Designing a minibinder against RlmB

A phenylalanine offers its ring from a helix of our target, the 23S rRNA (guanosine(2251)-2'-O)-methyltransferase RlmB from Bacillota. All structures and binding effects here are computed, and only experiments could confirm them.

Target sequence, possibly a single domain: MLVYGKNTLKEIEAKDIRRVFVNKNIQDKELFAYLKDNKIKYELVDNTFLSKKVNGNHQGIVIETNDYNYYNLDECFSEEFVVILDHLEDPHNFGAIIRTCEAAGIKSVIIPKDRSVRVNETVMKTSTGALSRVKVLLVSNINDAINKLKKENFFVYAADMDGKDYRKYNFDGKKCLVIGNEGSGVSNLVLKNCDEVISIPMKGKVNSLNASVAAAILIFNMNGE

Starting binder, 63 residues: FDFFFLDEDLSDDELERKFEELQEAFLEAAEEFAETGDTEEFREYAREAAKAFQIILERLAEQ

Here is the predicted structure of the unmutated complex.
């Protein structure tokens, strides 16, 4: 994957960096010391080369990284608050949700293997720092994952328009929040498998609620914020 | 984060427009902070944005 910027470089573990492209005119001794100290392979290139590789403010630095290494479901069982994304499609929503999770101290986000957003270059651009602190767990089946989480004492809430007002709940204890697809919401089979269905009450002409905004509202409330 | 500050006298229409503006701003901020790599600044922003969304929705429900 290709990501960019000096701050982004410092947020990636050196083992996940294949190489760095650096503008040959850059005079940043700390950058080159950092690259050498961490044994990071780099190439000196002109600015035109960098601007062809990425579309953004690269600040003279483009980073080639390994693909994301997904975690297994059992790596979240000791946590107190986890999030499932039920076939989320938009990488911008995914990136924003990952960053929101990091901000709230949530350490794991669970996604299905098929018909779902993945950690791609778009997600990396929008969530680079957060992915060092938030694990993305890959599962074959969301209902199976919910059953395993319930065995680990997680109480599972689905966010859906037909749910009860989220403000009427006490969210103490181990919990899981399920966020649905942007268009179709949480699937009926998943809804039936959740312990409770909660909603953000909508009134008047506020007709559309972005999935990442819905996640932010619920996560910070469920976290006692 | 001055744009999270809400005037007490906003109508339902003004609150709804403010909500949509904040939704757009949240998505843009997520991309901007990703480009700068300042995760601590986005963390603070996201927390305050979530509070502002909740306040607007509560006021719409009361009015």
């Amino acid at each position: 994957m290709l990501v960019y910027g000096k701050n982004t470089l410092k947020e990636i573990e050196a083992k996940d960096i294949r190489r760095v492209f650096v503008n040959k005119n850059i005079q940043d001794k700390e950058l080159f010391a950092y690259l050498k100290d961490n044994k990071i392979k780099y190439e000196l290139v002109d600015n035109t080369f960098l601007s062809k590789k990425v579309n953004g403010n690269h600040q003279g630095i483009v980073i080639e990284t390994n693909d994301y290494n997904y975690y297994n479901l059992d790596e979240c069982f000791s946590e107190e608050f986890v999030v499932i994304l039920d076939h989320l499609e938009d990488p911008h929503n995914f990136g924003a949700i990952i960053r929101t999770c990091e901000a709230a101290g949530i350490k794991s986000v669970i996604i299905p293997k098929d018909r779902s957003v993945r950690v791609n270059e778009t997600v990396m651009k929008t969530s680079t720092g957060a992915l060092s602190r938030v694990k993305v767990l890959l599962v074959s089946n969301i209902n199976d994952a919910i059953n395993k989480l319930k065995k680990e004492n997680f109480f599972v809430y689905a966010a859906d328009m037909d749910g009860k007002d989220y403000r009427k709940y006490n969210f103490d204890g181990k919990k899981c929040l399920v966020i649905g697809n942007e268009g179709s919401g949480v699937s009926n089979l998943v809804l039936k498998n959740c312990d409770e269905v909660i909603s953000i009450p909508m009134k008047g002409k506020v007709n559309s609620l972005n999935a990442s905004v819905a996640a932010a509202i619920l996560i910070f409330n469920m976290n006692g914020e | 984060f001055d744009f999270f500050f809400l005037d007490e006298d906003l109508s339902d229409d003004e609150l709804e427009r403010k909500f949509e503006e904040l939704q757009e701003a949240f998505l843009e901020a997520a991309e901007e902070f990703a480009e700068t790599g300042d995760t601590e600044e986005f963390r603070e922003y996201a927390r305050e944005a979530a509070k502002a969304f909740q306040i607007i929705l509560e006021r719409l429900a009361e009015q």

That phenylalanine is target F220. The binder meets the target with two helices, and each candidate adds mutations to the best design so far.

1. Q: Could F19W with F26L give the binder a tighter hold? A: No, a far looser hold is predicted. In the first helix, F19 rests against target V206 and L209, and F26 against target S212 and V213. The candidate has no reliable placement, so we can only infer that enlarging one ring or removing the other spoils a largely hydrophobic fit.

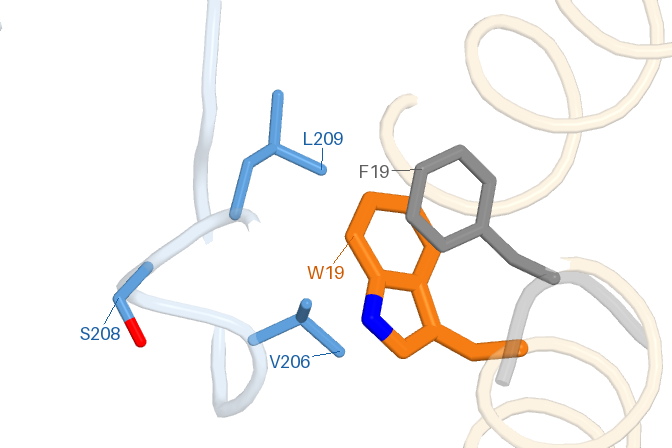
F19W near target V206, S208 and L209, with the old side chain gray, the new one orange and target residues blue. These views use one predicted model apiece and draw its polar contacts as dashes; the text goes by what most predictions agree on, which may be fewer bonds.

2. Q: Do Q23I and A34L improve or worsen binding? A: They greatly worsen predicted binding. Binder Q23 hydrogen-bonds to the backbone of target N210, which an isoleucine side chain cannot do, and A34 sits against target T126, where leucine needs more room. With no dependable model of the complex, either could be responsible.

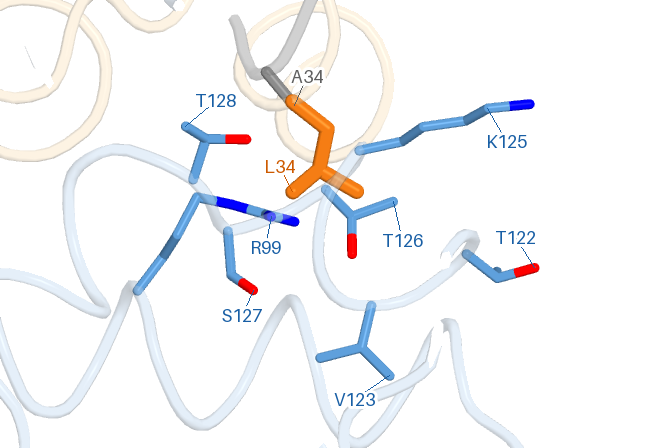
A34L, laid onto the earlier design's pose, near target R99, K125 and T126.

3. Q: Would a candidate with F26Y and E31D outcompete the best design so far? A: Yes, it is predicted to win. Y26 keeps a ring against target V213, touches A216 and adds a hydrogen bond to T100, while binder residue 31 trades a hydrogen bond to target H92 for a salt bridge with R99. Either new partnership could explain the gain, and both mutations are kept.

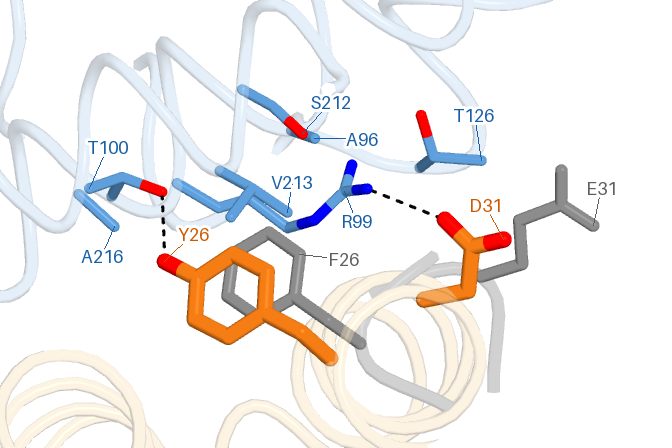
F26Y and E31D among target R99, T100, V213 and A216.

4. Q: Could Q23Y tighten the hold? A: No, the modelled hold is far looser. Binder Q23 now hydrogen-bonds to the backbone of target S208 and N210, and the tyrosine candidate finds no convincing position. Probably a rigid ring cannot reproduce the bonds that a slender amide makes with this loop.

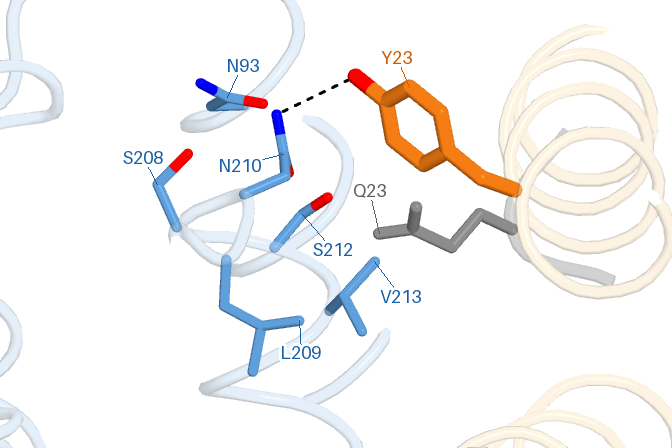
Q23Y beside target S208, L209, N210 and V213.

5. Q: Is binding better or worse with A34G and Q54E? A: Better, by the prediction. Shrinking binder residue 34 leaves it only grazing target R99 and T126. On the second helix, E54 retains the hydrogen bond to target Y166 and adds one to N221, as suits a carboxylate with two accepting oxygens. Their contributions cannot be separated, and both go forward.

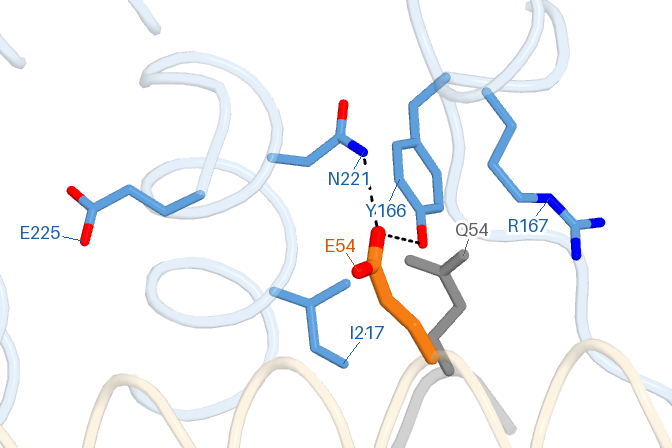
Q54E near target Y166, R167 and N221.

6. Q: Would E16I with E35Y beat the best design so far? A: Plausibly not; they are predicted to be evenly matched. Binder I16 adds target V206 to its K205 contact, and Y35 lies against target Y4, K125 and T126, where glutamate made only glancing contact. Elsewhere, binder F42 loses target A103. Added contact need not bring an advantage, and neither mutation stays.

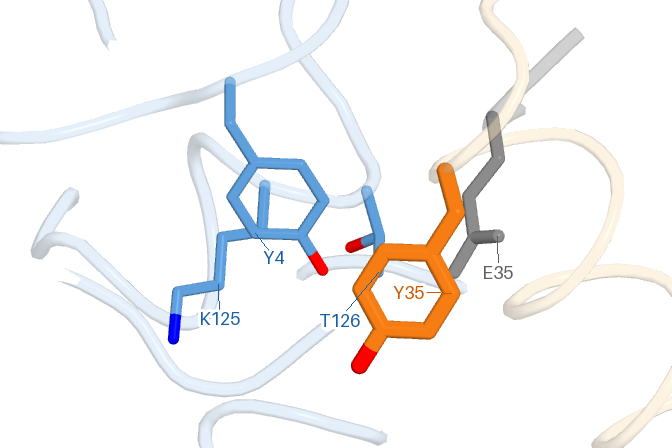
E35Y beside target Y4, K125 and T126.

7. Q: Could A46K give a firmer grip? A: No, a far weaker grip is expected. Binder A46 sits against target F220, and with lysine there the binder has no credible placement. A long, charged side chain probably cannot fit where a methyl group meets the ring.

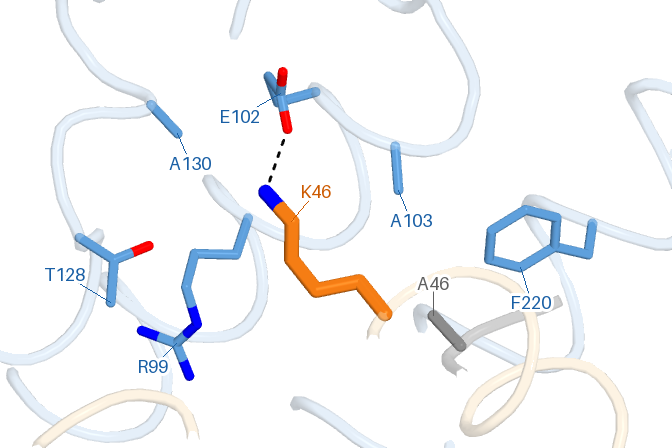
A46K near target R99, E102, A103 and F220.

8. Q: Do F19E, A30R and R47E help or hurt? A: They hurt predicted binding badly. E19 brings charge to the residue facing hydrophobic target V206 and L209, R30 brings bulk and positive charge near target R99, and E47 reverses the charge that paired with target E225. Any of these could explain why no trustworthy complex emerges.

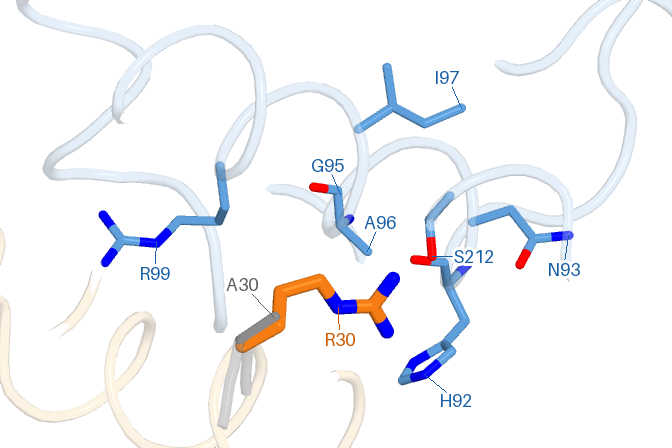
A30R, laid onto the earlier design's pose, near target H92, A96 and R99.

9. Q: Would a candidate carrying L27N, R47K and A61L win the target from the best design so far? A: Yes, in the model it would. N27 swaps a contact with target N210 for a hydrogen bond to S212, and K47 preserves the F220 contact and E225 salt bridge. L61 reaches target P201, a good nonpolar partner, whereas alanine only brushed K203. All three are adopted, with the credit undivided.

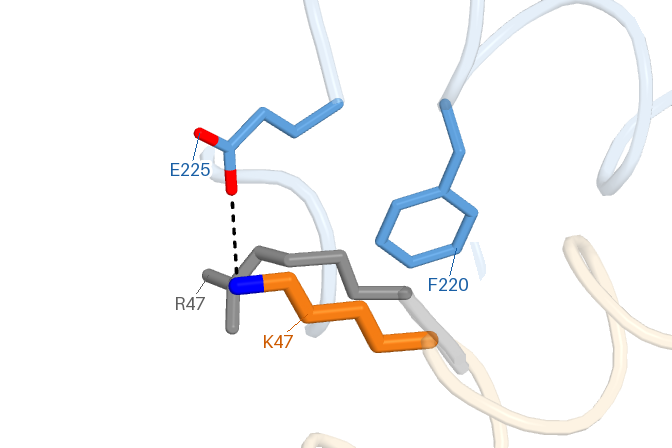
R47K beside target F220 and E225.

10. Q: Could Y26R with E35Q strengthen the hold? A: No, the computed hold is much weaker. Binder Y26 bonds to target T100 and covers V213 and A216, while E35 touches target T126. The candidate's position is uncertain, but replacing a ring with a charge on a hydrophobic patch seems the likelier culprit.

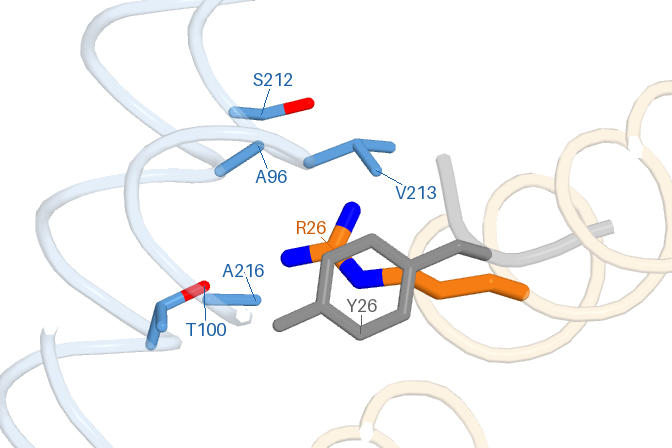
Y26R, laid onto the earlier design's pose, near target T100, V213 and A216.

11. Q: Do Q23W, G34Q and L60Y improve or worsen binding? A: They worsen it sharply in the prediction. All three add bulk: at binder Q23, bonded to the target's S208 and N210 backbone; at G34, near target R99 and T126; and at L60, whose backbone bonds to target K203. Crowding is plausible, but no reliable structure shows where.

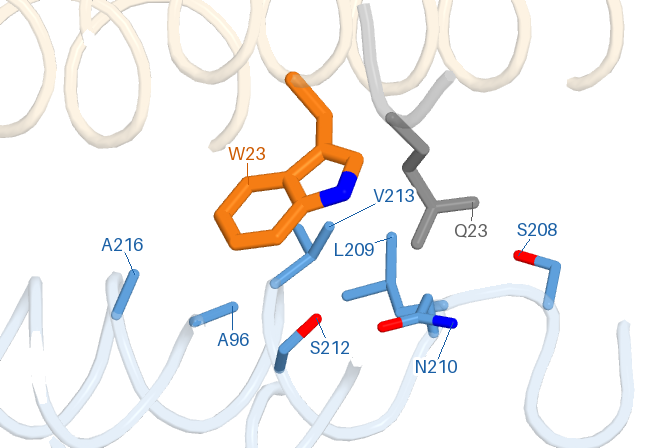
Q23W among target S208, L209, N210 and V213.

12. Q: Would the D7S candidate outcompete the best design so far? A: Plausibly not; the model has them about level. Neither side chain at this binder loop position keeps steady contact with the target. Binder R43 loses a hydrogen bond to the backbone of target A103, with no evident cost, and D7 stays.

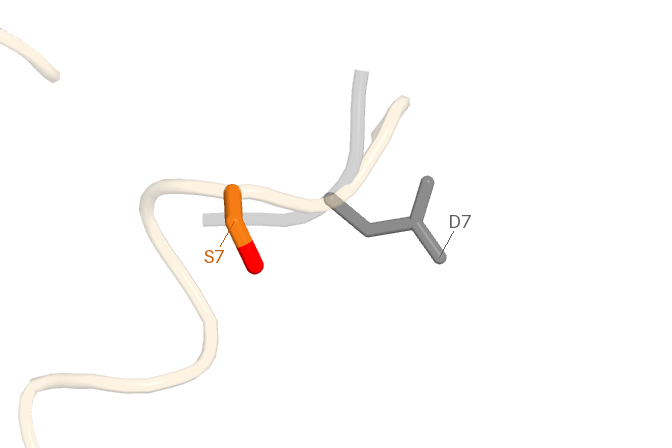
D7S, with the old binder laid onto the new pose and no target residue close enough to draw.

13. Q: Could A50V give the binder a tighter hold? A: Yes, a tighter hold is predicted. Binder A50 touches only target F220, whereas valine also reaches A216 and I217. Its two extra methyl groups probably fill spare room on this hydrophobic surface. Here the credit belongs to a single mutation, and it is kept.

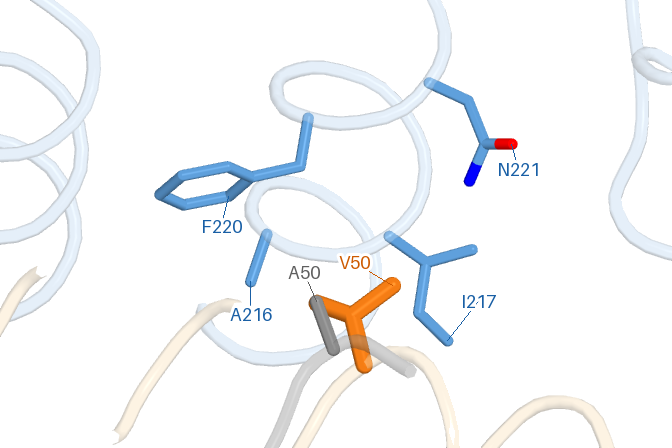
A50V against target A216, I217 and F220.

14. Q: What do E54D and L61Q do to binding? A: They worsen it, as modelled. D54 still bonds to target Y166 and N221, while Q61 keeps P201, loses M202 and gains a hydrogen bond to R167. Binder R43 also loses its salt bridge with target E225. These losses may outweigh the new polar contacts, including some on the first helix.

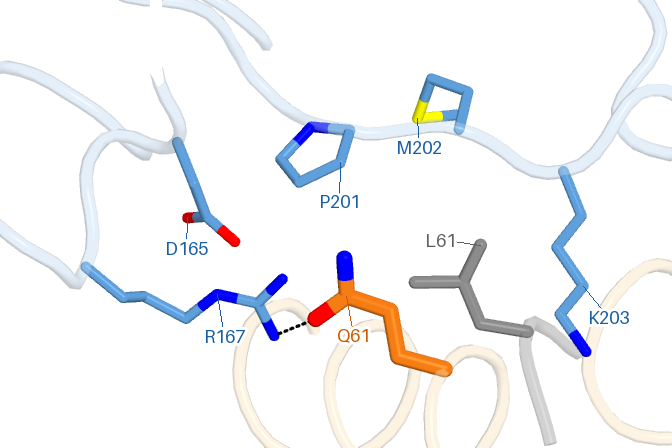
L61Q near target R167, P201 and M202.

15. Q: Would E20Q with Q23W prevail over the best design so far? A: No, it is predicted to lose. Binder residue 20 goes from skimming the target to no steady contact. W23 still hydrogen-bonds to target N210, but the glutamine's bonds to the S208 and N210 backbone are gone, and binder Y26 loses target V213. Tryptophan can evidently be accommodated, though apparently less well.

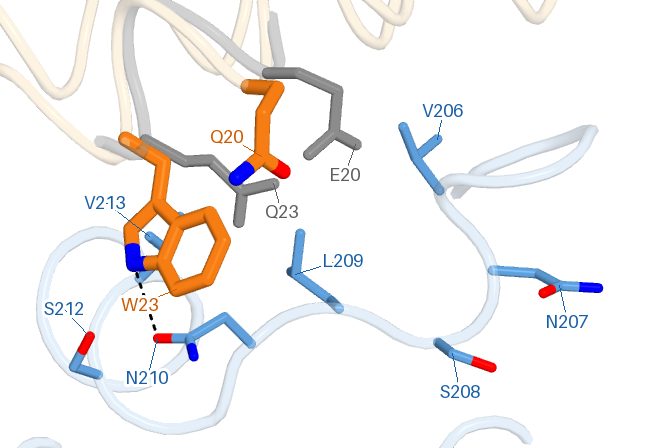
Q23W and E20Q near target V206, S208, N210 and V213.

16. Q: Could G34L and K47H make the hold firmer? A: No, the expected hold is looser. Binder L34 meets target K125 through T128, which glycine largely left alone, and H47 touches target F220 and E225. The added contacts do not explain the loss; leucine may crowd the surface, or mostly neutral histidine may suit E225 less than lysine does.

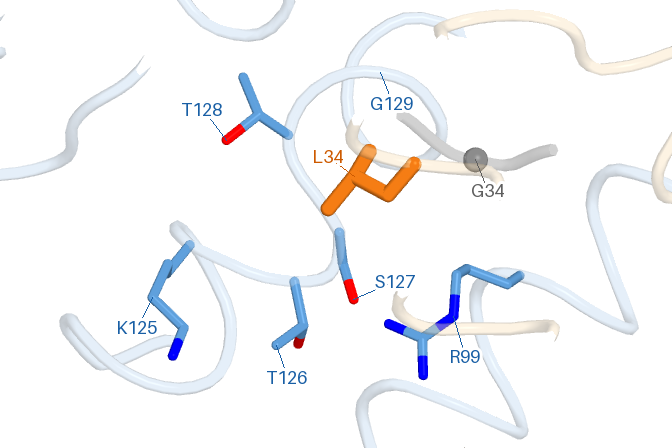
G34L beside target K125, T126, S127 and T128.

17. Q: Do F42E, V50D and L61Y raise or lower affinity? A: They lower predicted affinity greatly. Binder F42 lies against target R99 and A103, V50 against A216, I217 and F220, and L61 against P201 and M202. No dependable complex results, perhaps because carboxylates are costly to bury where nonpolar side chains sat, although the larger Y61 may contribute.

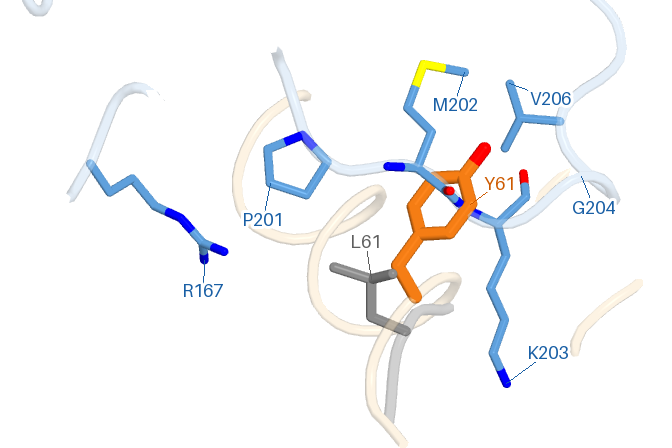
L61Y, laid onto the earlier design's pose, near target R167, P201 and M202.

18. Q: Would D12E, K47R and E58D together outcompete the best design so far? A: Plausibly not; the prediction is roughly a tie. Binder residue 12 loses its salt bridge with target K205, R47 gains one with E225, and D58 keeps the one with R167. Every charge is conserved, and the loss and gain may cancel. None is adopted.

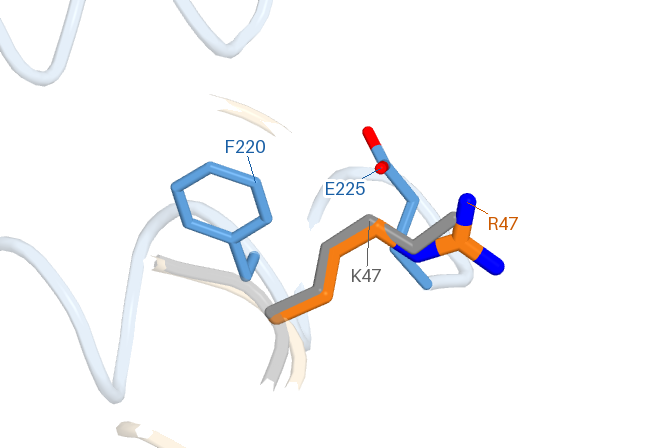
K47R beside target F220 and E225.

The best design overall is candidate 13, predicted to bind far better than the start through a confidently modelled interface. It carries F26Y, L27N, E31D, A34G, R47K, A50V, Q54E and A61L.

Final sequence: FDFFFLDEDLSDDELERKFEELQEAYNEAADEFGETGDTEEFREYAKEAVKAFEIILERLLEQ

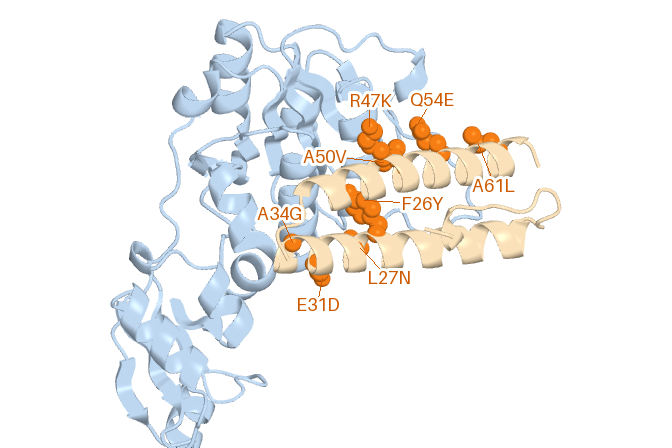
The final complex, with the target pale blue, the binder pale orange and side chains that differ from the start as orange spheres.

What does this target want? The predictions favor hydrophobic cover for the helix bearing target V213, A216, I217 and F220, supplied by binder Y26, F53, a small A46 and a modestly larger V50. Binder F19, F42 and L61 extend that cover to target L209, A103 and P201, although their roles were never tested singly.

Around this core, the predictions favor well-placed polar groups: binder Q23 for the target's S208 and N210 backbone, the Y26 hydroxyl for T100, N27 for S212, and E54 for Y166 and N221. At the edges, acidic binder residues 12 and 58 pair with target K205 and R167, and basic residues 43 and 47 lie near target E225.

The clearest things to avoid are tyrosine at binder position 23 and lysine at 46. Evidence from combined mutations also argues against other replacements for Q23, bulk at 34, and charge at 19, 26, 30, 42 or 50.